# A nanobody against a nuclear transport factor 2 family protein

The target is a nuclear transport factor 2 family protein from Actinomycetota.

Target sequence: MPMKWGVMELSDRYELTDLVGRLGRWLDEKQFDDARTVLTEDVEVRTAGGASRGVDVVAEQARRNHQVPTQHFITNPLIEVDGDRAAISANLLVVFAHEDGRRVLGEIYELEAARTADGWRISRVQARPIWEGTHV

Starting nanobody, numbered sequentially along the chain: QLQLVESGGGLVQAGGSMRLSCAASGSIIGFSMGWHRQAPGKQRELVAAILGSSTYYDDSVKGRFTISRDNTKNTVYLQMNSLKVEDTAVYYCARIVITPFGDYDYWGQGTQVTVSS

Backbone model:
């Protein structure tokens, strides 16, 4: 029976919950030159059109898609830790504040994280869009 | 994978009418659906879009084209009236979702609409 196994897992779950929040803030604050604070060097993003790999490629894609004020609400994270890797499933609600109205997007995020020398970082992003809406 | 299949295109005389259909292999509820067109030598352009009860039309087709959807049949329609020669194009049905980390685009193969004078 592992002694104090709950303490290590609880610390990781706290750090991973914080990482999810930092991902949303990194996007909203448009800190794309600081992508290594939330993403691994070899991060992968999967979309319907395929996969992109590498922190600079992924950060540039995110920059192109965040040209207006945004608010990311990443909630209800479900976290599974396995050593130096973790899987995170979460809800995303994001608002894009265009001059002619608001666009709202609902997604499920399927994230992977890896422990690095500097802490946990997101190593994979797969988004599954569920719905979208508009407001004026 | 969502598949989109257009039908209803063909040859029509100027001033005529035509209805395009787009059958989806899965649910389209909760997503914007659109019709785009590409005329020879031009870029593909959005013609009309529908999300819930909200619609959008390009100025060149406003008042002549009507987009609608039947969610129980997973089908989107484009009713085209008062057709002009400049409406000649390949018409594509699409579901395009722009996301924070990339775009989720599904396109049909297109259907040719030719308007003769």
């Amino acid at each position: 029976m592992p002694m104090k196994w709950g303490v290590m897992e609880l610390s990781d779950r706290y750090e991973l919950t914080d990482l999810v929040g930092r991902l949303g803030r990194w996007l909203d604050e448009k800190q794309f030159d600081d992508a290594r604070t939330v993403l691994t060097e070899d991060v992968e993003v999967r979309t319907a059109g395929g996969a992109s790999r590498g922190v600079d490629v992924v950060a540039e894609q995110a920059r192109r898609n965040h040209q207006v004020p945004t608010q990311h609400f990443i909630t209800n994270p479900l976290i599974e830790v396995d050593g130096d890797r973790a899987a995170i499933s979460a809800n995303l609600l994001v608002v894009f504040a265009h001059e002619d109205g608001r666009r709202v997007l609902g997604e499920i995020y399927e994230l992977e994280a890896a422990r690095t020398a500097d802490g946990w970082r997101i190593s994979r992003v797969q988004a599954r869009p569920i719905w979208e809406g508009t407001h004026v | 994978q969502l598949q989109l299949v257009e039908s209803g295109g063909g040859l029509v005389q100027a001033g005529g009418s035509m209805r395009l259909s787009c059958a989806a292999s899965g649910s389209i509820i909760g997503f914007s659906m659109g019709w785009h067109r590409q005329a020879p030598g031009k870029q593909r352009e959005l013609v009309a879009a529908i999300l819930g009860s909200s619609t959008y039309y390009d100025d060149s087709v406003k008042g002549r084209f009507t987009i609608s959807r039947d969610n129980t049949k997973n089908t989107v329609y484009l009713q085209m009236n008062s057709l002009k020669v400049e409406d000649t194009a390949v018409y594509y049905c699409a579901r395009i979702v722009i996301t924070p980390f990339g775009d989720y685009d599904y396109w049909g193969q297109g259907t040719q609409v030719t308007v003769s004078s």

The structures and binding effects described here come from a prediction model, so they are plausible estimates rather than measurements.

## CDR3 and its neighbours in CDR1

The first variant, V97→D + Y104→T in the binder's CDR3, sends predicted affinity far below that of the starting design, our baseline. Binder V97 rests on target P129, while binder Y104 lies against target T47, A48, A127 and P129 and hydrogen-bonds to the backbone of R46 and A127. The variant cannot be placed reliably on the target, and either swap could be responsible.

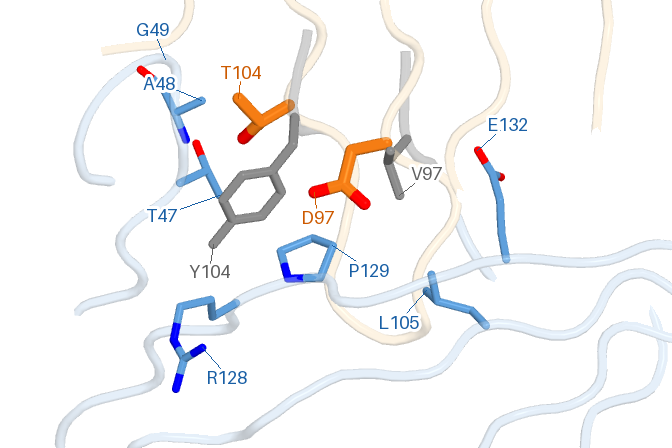
V97→D + Y104→T laid onto the baseline pose near target T47, A48 and P129, with old side chains gray, new ones orange and target residues blue. In every panel, a dashed line is a polar contact in that particular model; the description keeps to bonds found in a majority of the models.

With S32→R + F101→L, the nanobody is expected to be a much weaker binder. Its S32, in CDR1, makes a backbone hydrogen bond to target E132, and its F101 sits in a hydrophobic pocket of target W26, L27, V45, V58, A62, Y109 and V125. Leucine may underfill that pocket, or arginine may crowd CDR1, but there is no trustworthy pose to check.

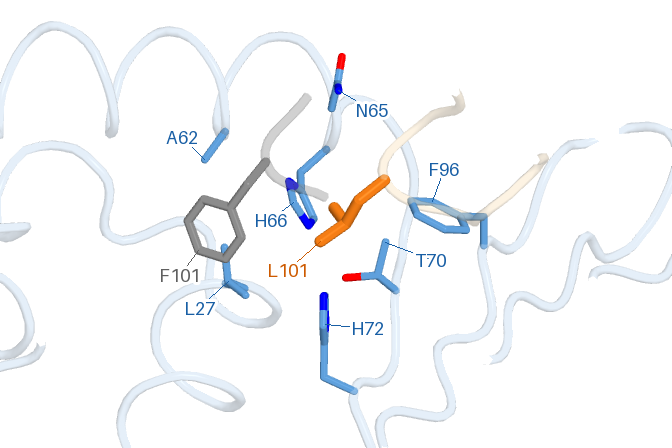
F101→L overlaid on the baseline pose, with target L27, A62 and H66.

P100→D leaves predicted affinity about where it was. The binder's proline touches target H66 and F96, whereas aspartate nestles against target L27, H66 and H72 and hydrogen-bonds to H66, H72 and Y109. Those gains may be offset by its closeness to the negative charge of target E107. Elsewhere, binder V97 gains contact with target L105, but binder F101 loses target Y109 and binder D103 loses its hydrogen bond to target N65. The swap is not kept.

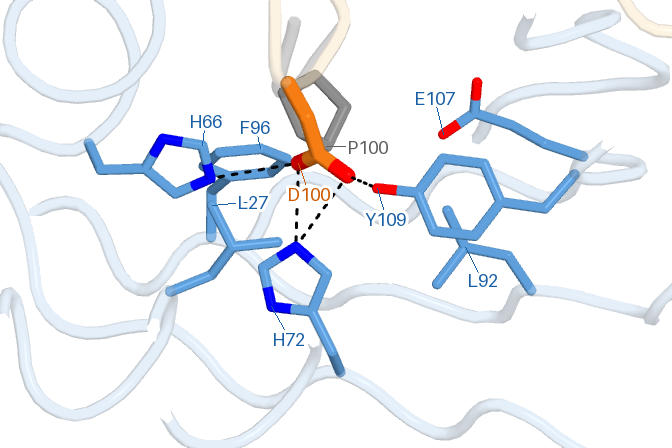
P100→D among target H66, H72, E107 and Y109.

Predicted affinity falls steeply with S32→T + T99→V + Y104→N. In the baseline, binder T99 touches target L105 and E107 and makes a backbone hydrogen bond to N65. Valine removes its hydroxyl, threonine adds a branch at position 32, and asparagine gives up the ring at 104. No convincing complex emerges, and these effects cannot be separated.

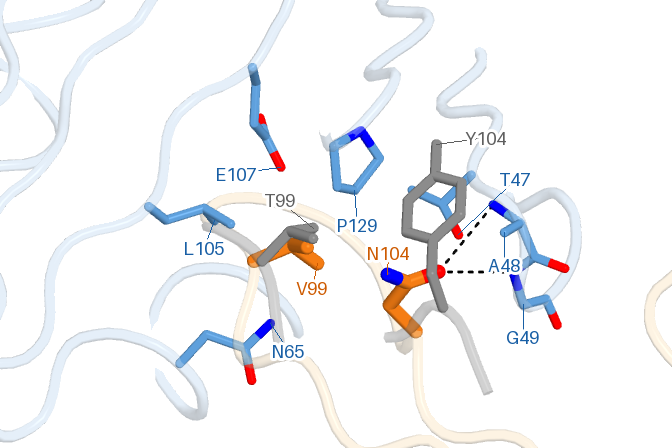
T99→V + Y104→N, with target T47, A48, L105 and E107.

S32→E + P100→A also gives a large fall in predicted affinity, with the binding mode uncertain. Glutamate would bring a negative charge near target E132, and alanine offers target H66 and F96 less surface than proline does. Either could hurt.

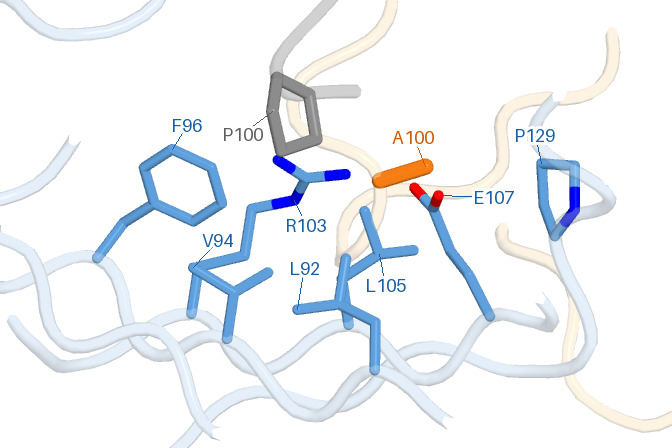
P100→A superimposed on the baseline pose, near target L92, F96 and L105.

On its own, P100→F is expected to make a far weaker binder. Its new contacts cannot be assigned with confidence. Since aspartate is tolerated here, proline itself seems dispensable, and the likelier trouble is that the site by target H66 does not suit a bulky aromatic ring.

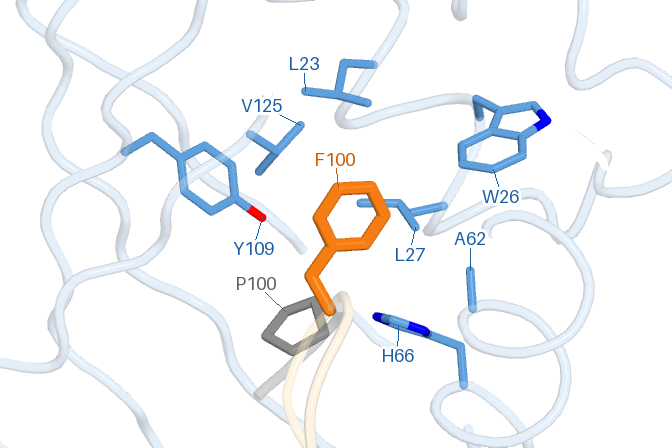
P100→F, with target W26, L27, H66 and Y109.

Combining F31→M + F101→W + G102→E lowers predicted affinity sharply. Binder F31 normally covers target P129, I130 and W131, and binder G102 just grazes target T47, Q61 and N65. Without a dependable pose, the possibilities stay open: methionine loses a flat packing face, tryptophan may overfill the pocket, and glutamate may not fit where glycine does.

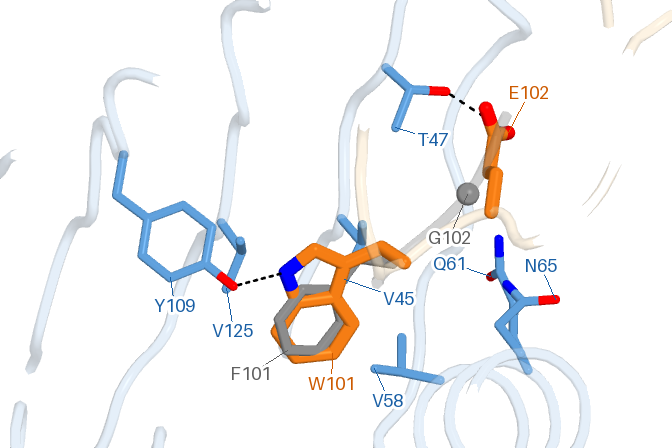
F101→W + G102→E, with target V45, V58, Q61 and N65.

## CDR2 and the flanks of CDR3

L51→I + I96→N makes no appreciable difference to predicted affinity and is not carried forward. In the binder's CDR2, isoleucine meets target E132 and G133 just as leucine does. Binder position 96 only brushes target E132 with either side chain, which may explain why this swap is tolerated.

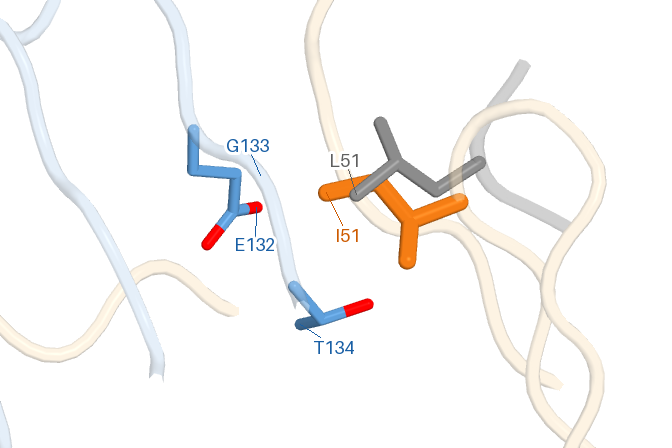
L51→I beside target E132, G133 and T134.

Y104→T alone makes predicted affinity fall a long way, and the model no longer settles on a pose. Threonine keeps a hydroxyl but is probably too short to reach the backbone of target R46 and A127, or to cover T47, A48 and P129. This swap would suffice to explain the first variant, though that does not clear V97→D.

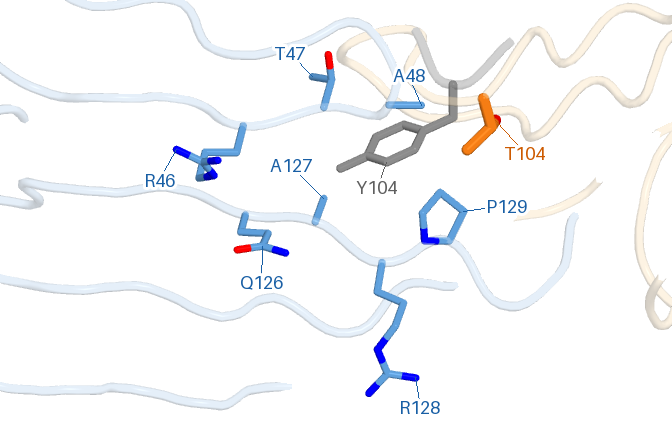
Y104→T laid onto the baseline pose, with target R46, T47, A127 and P129.

Predicted affinity rises with T99→S, which joins the baseline. Serine keeps the backbone hydrogen bond to target N65 and trades threonine's packing against target L105 and E107 for a hydrogen bond to E107. Dropping the methyl group plausibly frees the hydroxyl to face that carboxylate. Nearby, binder V97 picks up target L105, and binder P100 shifts from target F96 to L92.

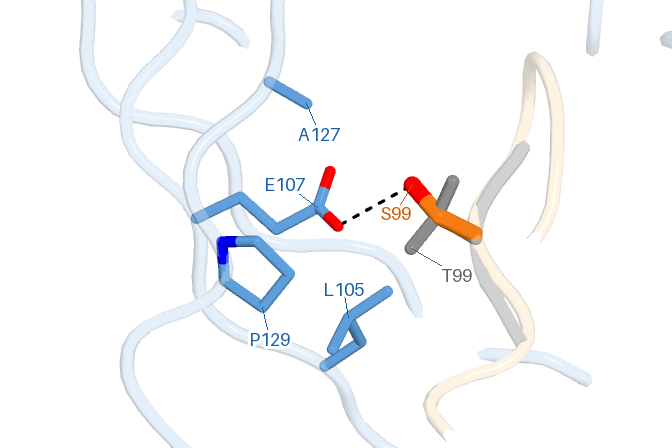
T99→S, with target L105 and E107.

The V97→I + I98→D variant is expected to bind much more weakly than this baseline. Binder V97 lies against target L105 and P129, and binder I98 makes a backbone hydrogen bond to target R103. Isoleucine is a modest enlargement, and aspartate might even suit a nearby arginine, so the old contacts do not explain the loss. The new ones are too uncertain to read.

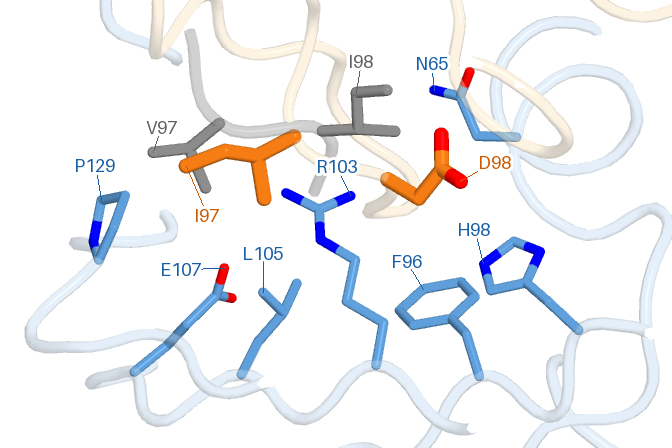
V97→I + I98→D near target R103, L105 and P129.

For I96→R + P100→E, predicted affinity drops heavily and no reliable placement is found. Arginine adds bulk and charge at a position that hardly meets the target. Glutamate, replacing the proline against target H66 and L92, may carry aspartate's charge penalty while being too long for its hydrogen bonds. Neither swap is isolated.

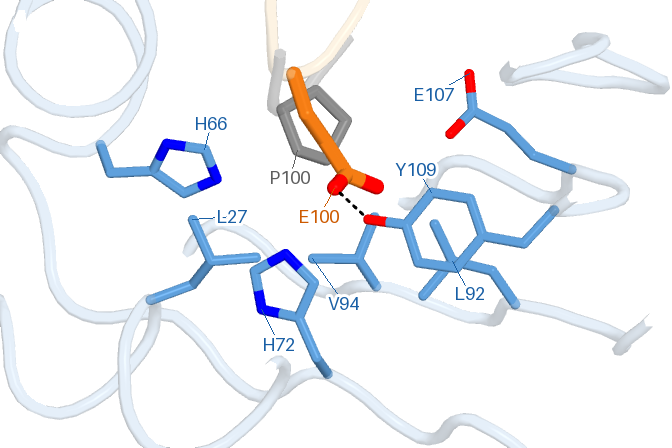
P100→E among target H66, H72, L92 and E107.

## The CDR1 edge and the CDR3 tip

G30→Y + I98→Q is expected to be a stronger binder, and both swaps are kept. Binder Y30 preserves glycine's backbone-to-backbone hydrogen bond with target E132 and lays a ring against target W131. Binder Q98 retains the backbone bond to target R103 while adding packing and a hydrogen bond to target N65. Binder F31 also gains contact with target E132, and binder L51 with target T134. Each swap adds to an existing contact, so either or both may help.

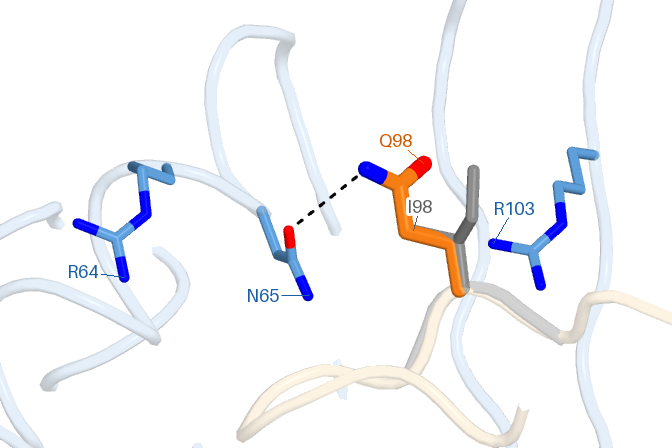
I98→Q, with target R64, N65 and R103.

After V97→E, predicted affinity is far lower. The binder's valine sits against target L105, P129 and E132, so glutamate would put a charge on a largely nonpolar patch, next to another acid. That is an inference from the baseline, as the variant has no credible pose.

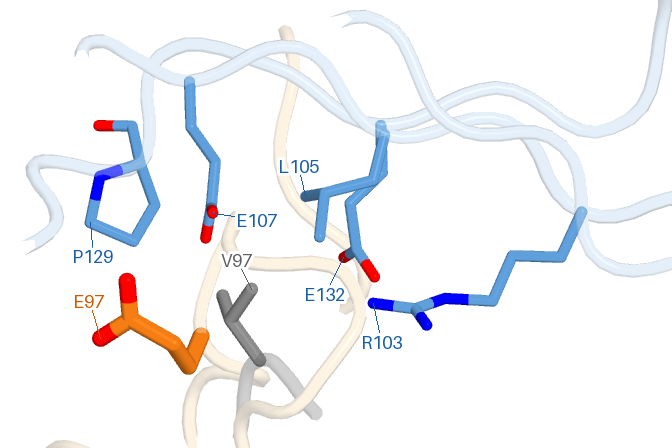
V97→E overlaid on the baseline pose, with target L105, P129 and E132.

A much weaker binder is also predicted for Y30→G + I96→G + P100→D, whose docking is unresolved. It gives up the ring on target W131, and glycine at binder position 96 may loosen the base of CDR3. Binder G30 and D100 have already been tolerated together, which casts suspicion on I96→G, although the background now differs.

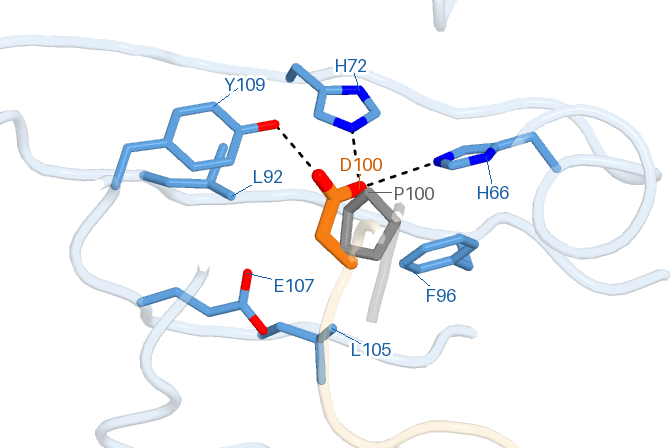
P100→D, with target H66, H72, F96 and E107.

With S99→T + P100→D + D103→S, predicted affinity rises, and the variant becomes the baseline. In place of proline's contacts with target H66 and L92, binder D100 again meets target L27, H66 and H72 and hydrogen-bonds to H66, H72 and Y109, still close to E107. Binder T99 keeps the backbone bond to target N65 but loses serine's bond to E107.

Binder S103 gives up aspartate's hydrogen bond to target N65 and only skims target T47 and A48, while binder G102 gains a backbone bond to target N65. Binder F101 loses contact with target Y109 and a backbone bond to target Q61. Because P100→D alone is neutral in the starting design, the gain seems to depend on the other changes. Perhaps removing one acid from the loop makes another easier to accommodate.

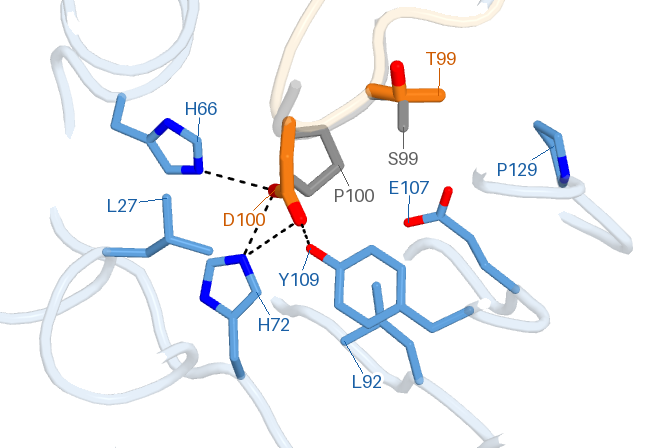
S99→T + P100→D, with target H66, H72, E107 and Y109.

D100→I + F101→L + Y106→M brings a large fall in predicted affinity and no well-defined complex. Isoleucine cannot make aspartate's hydrogen bonds, and leucine offers the hydrophobic pocket less than phenylalanine does. Binder Y106 has only glancing contact with target A48, making it the least obvious suspect.

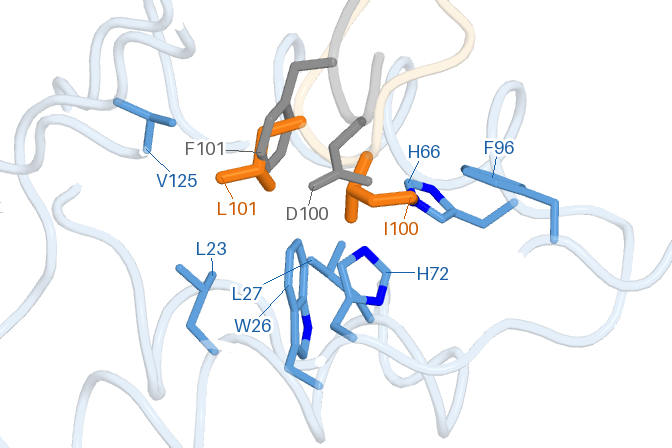
D100→I + F101→L, with target W26, L27, H66 and H72.

## The whole interface

The best design carries G30→Y + I98→Q + P100→D + D103→S, with position 99 back at threonine. It is expected to be a far stronger binder than the start, and its interface is modelled with moderate confidence.

Final sequence: QLQLVESGGGLVQAGGSMRLSCAASGSIIYFSMGWHRQAPGKQRELVAAILGSSTYYDDSVKGRFTISRDNTKNTVYLQMNSLKVEDTAVYYCARIVQTDFGSYDYWGQGTQVTVSS

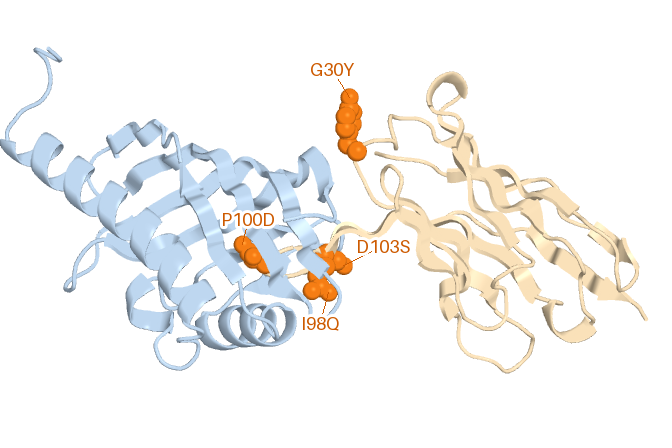
The final complex, with the target pale blue, the binder pale orange and side chains that differ from the start as orange spheres.

The predictions favor a CDR3 anchored by aromatic side chains. Binder Y104 has the clearest support, with a ring for packing and a hydroxyl with the reach to meet the target's backbone. Binder F101 occupies the hydrophobic pocket, and every variant replacing it fares badly, though always alongside other swaps. Binder position 97 appears to suit a small nonpolar residue against target L105 and P129.

Around these anchors, the predictions favor polar binder residues: glutamine at 98 beside target N65, serine or threonine at 99, and aspartate at 100 facing target H66, H72 and Y109, accompanied by serine at 103. In CDR1, the favored design sets Y30 and F31 against target W131 and keeps the backbone bonds from binder positions 30 and 32 to target E132.

The clearest things to avoid in the binder are shortening 104, an acid at 97 and a bulky ring at 100. Replacing S32, or putting arginine or glycine at 96, also looks risky, but that evidence comes only from combined swaps.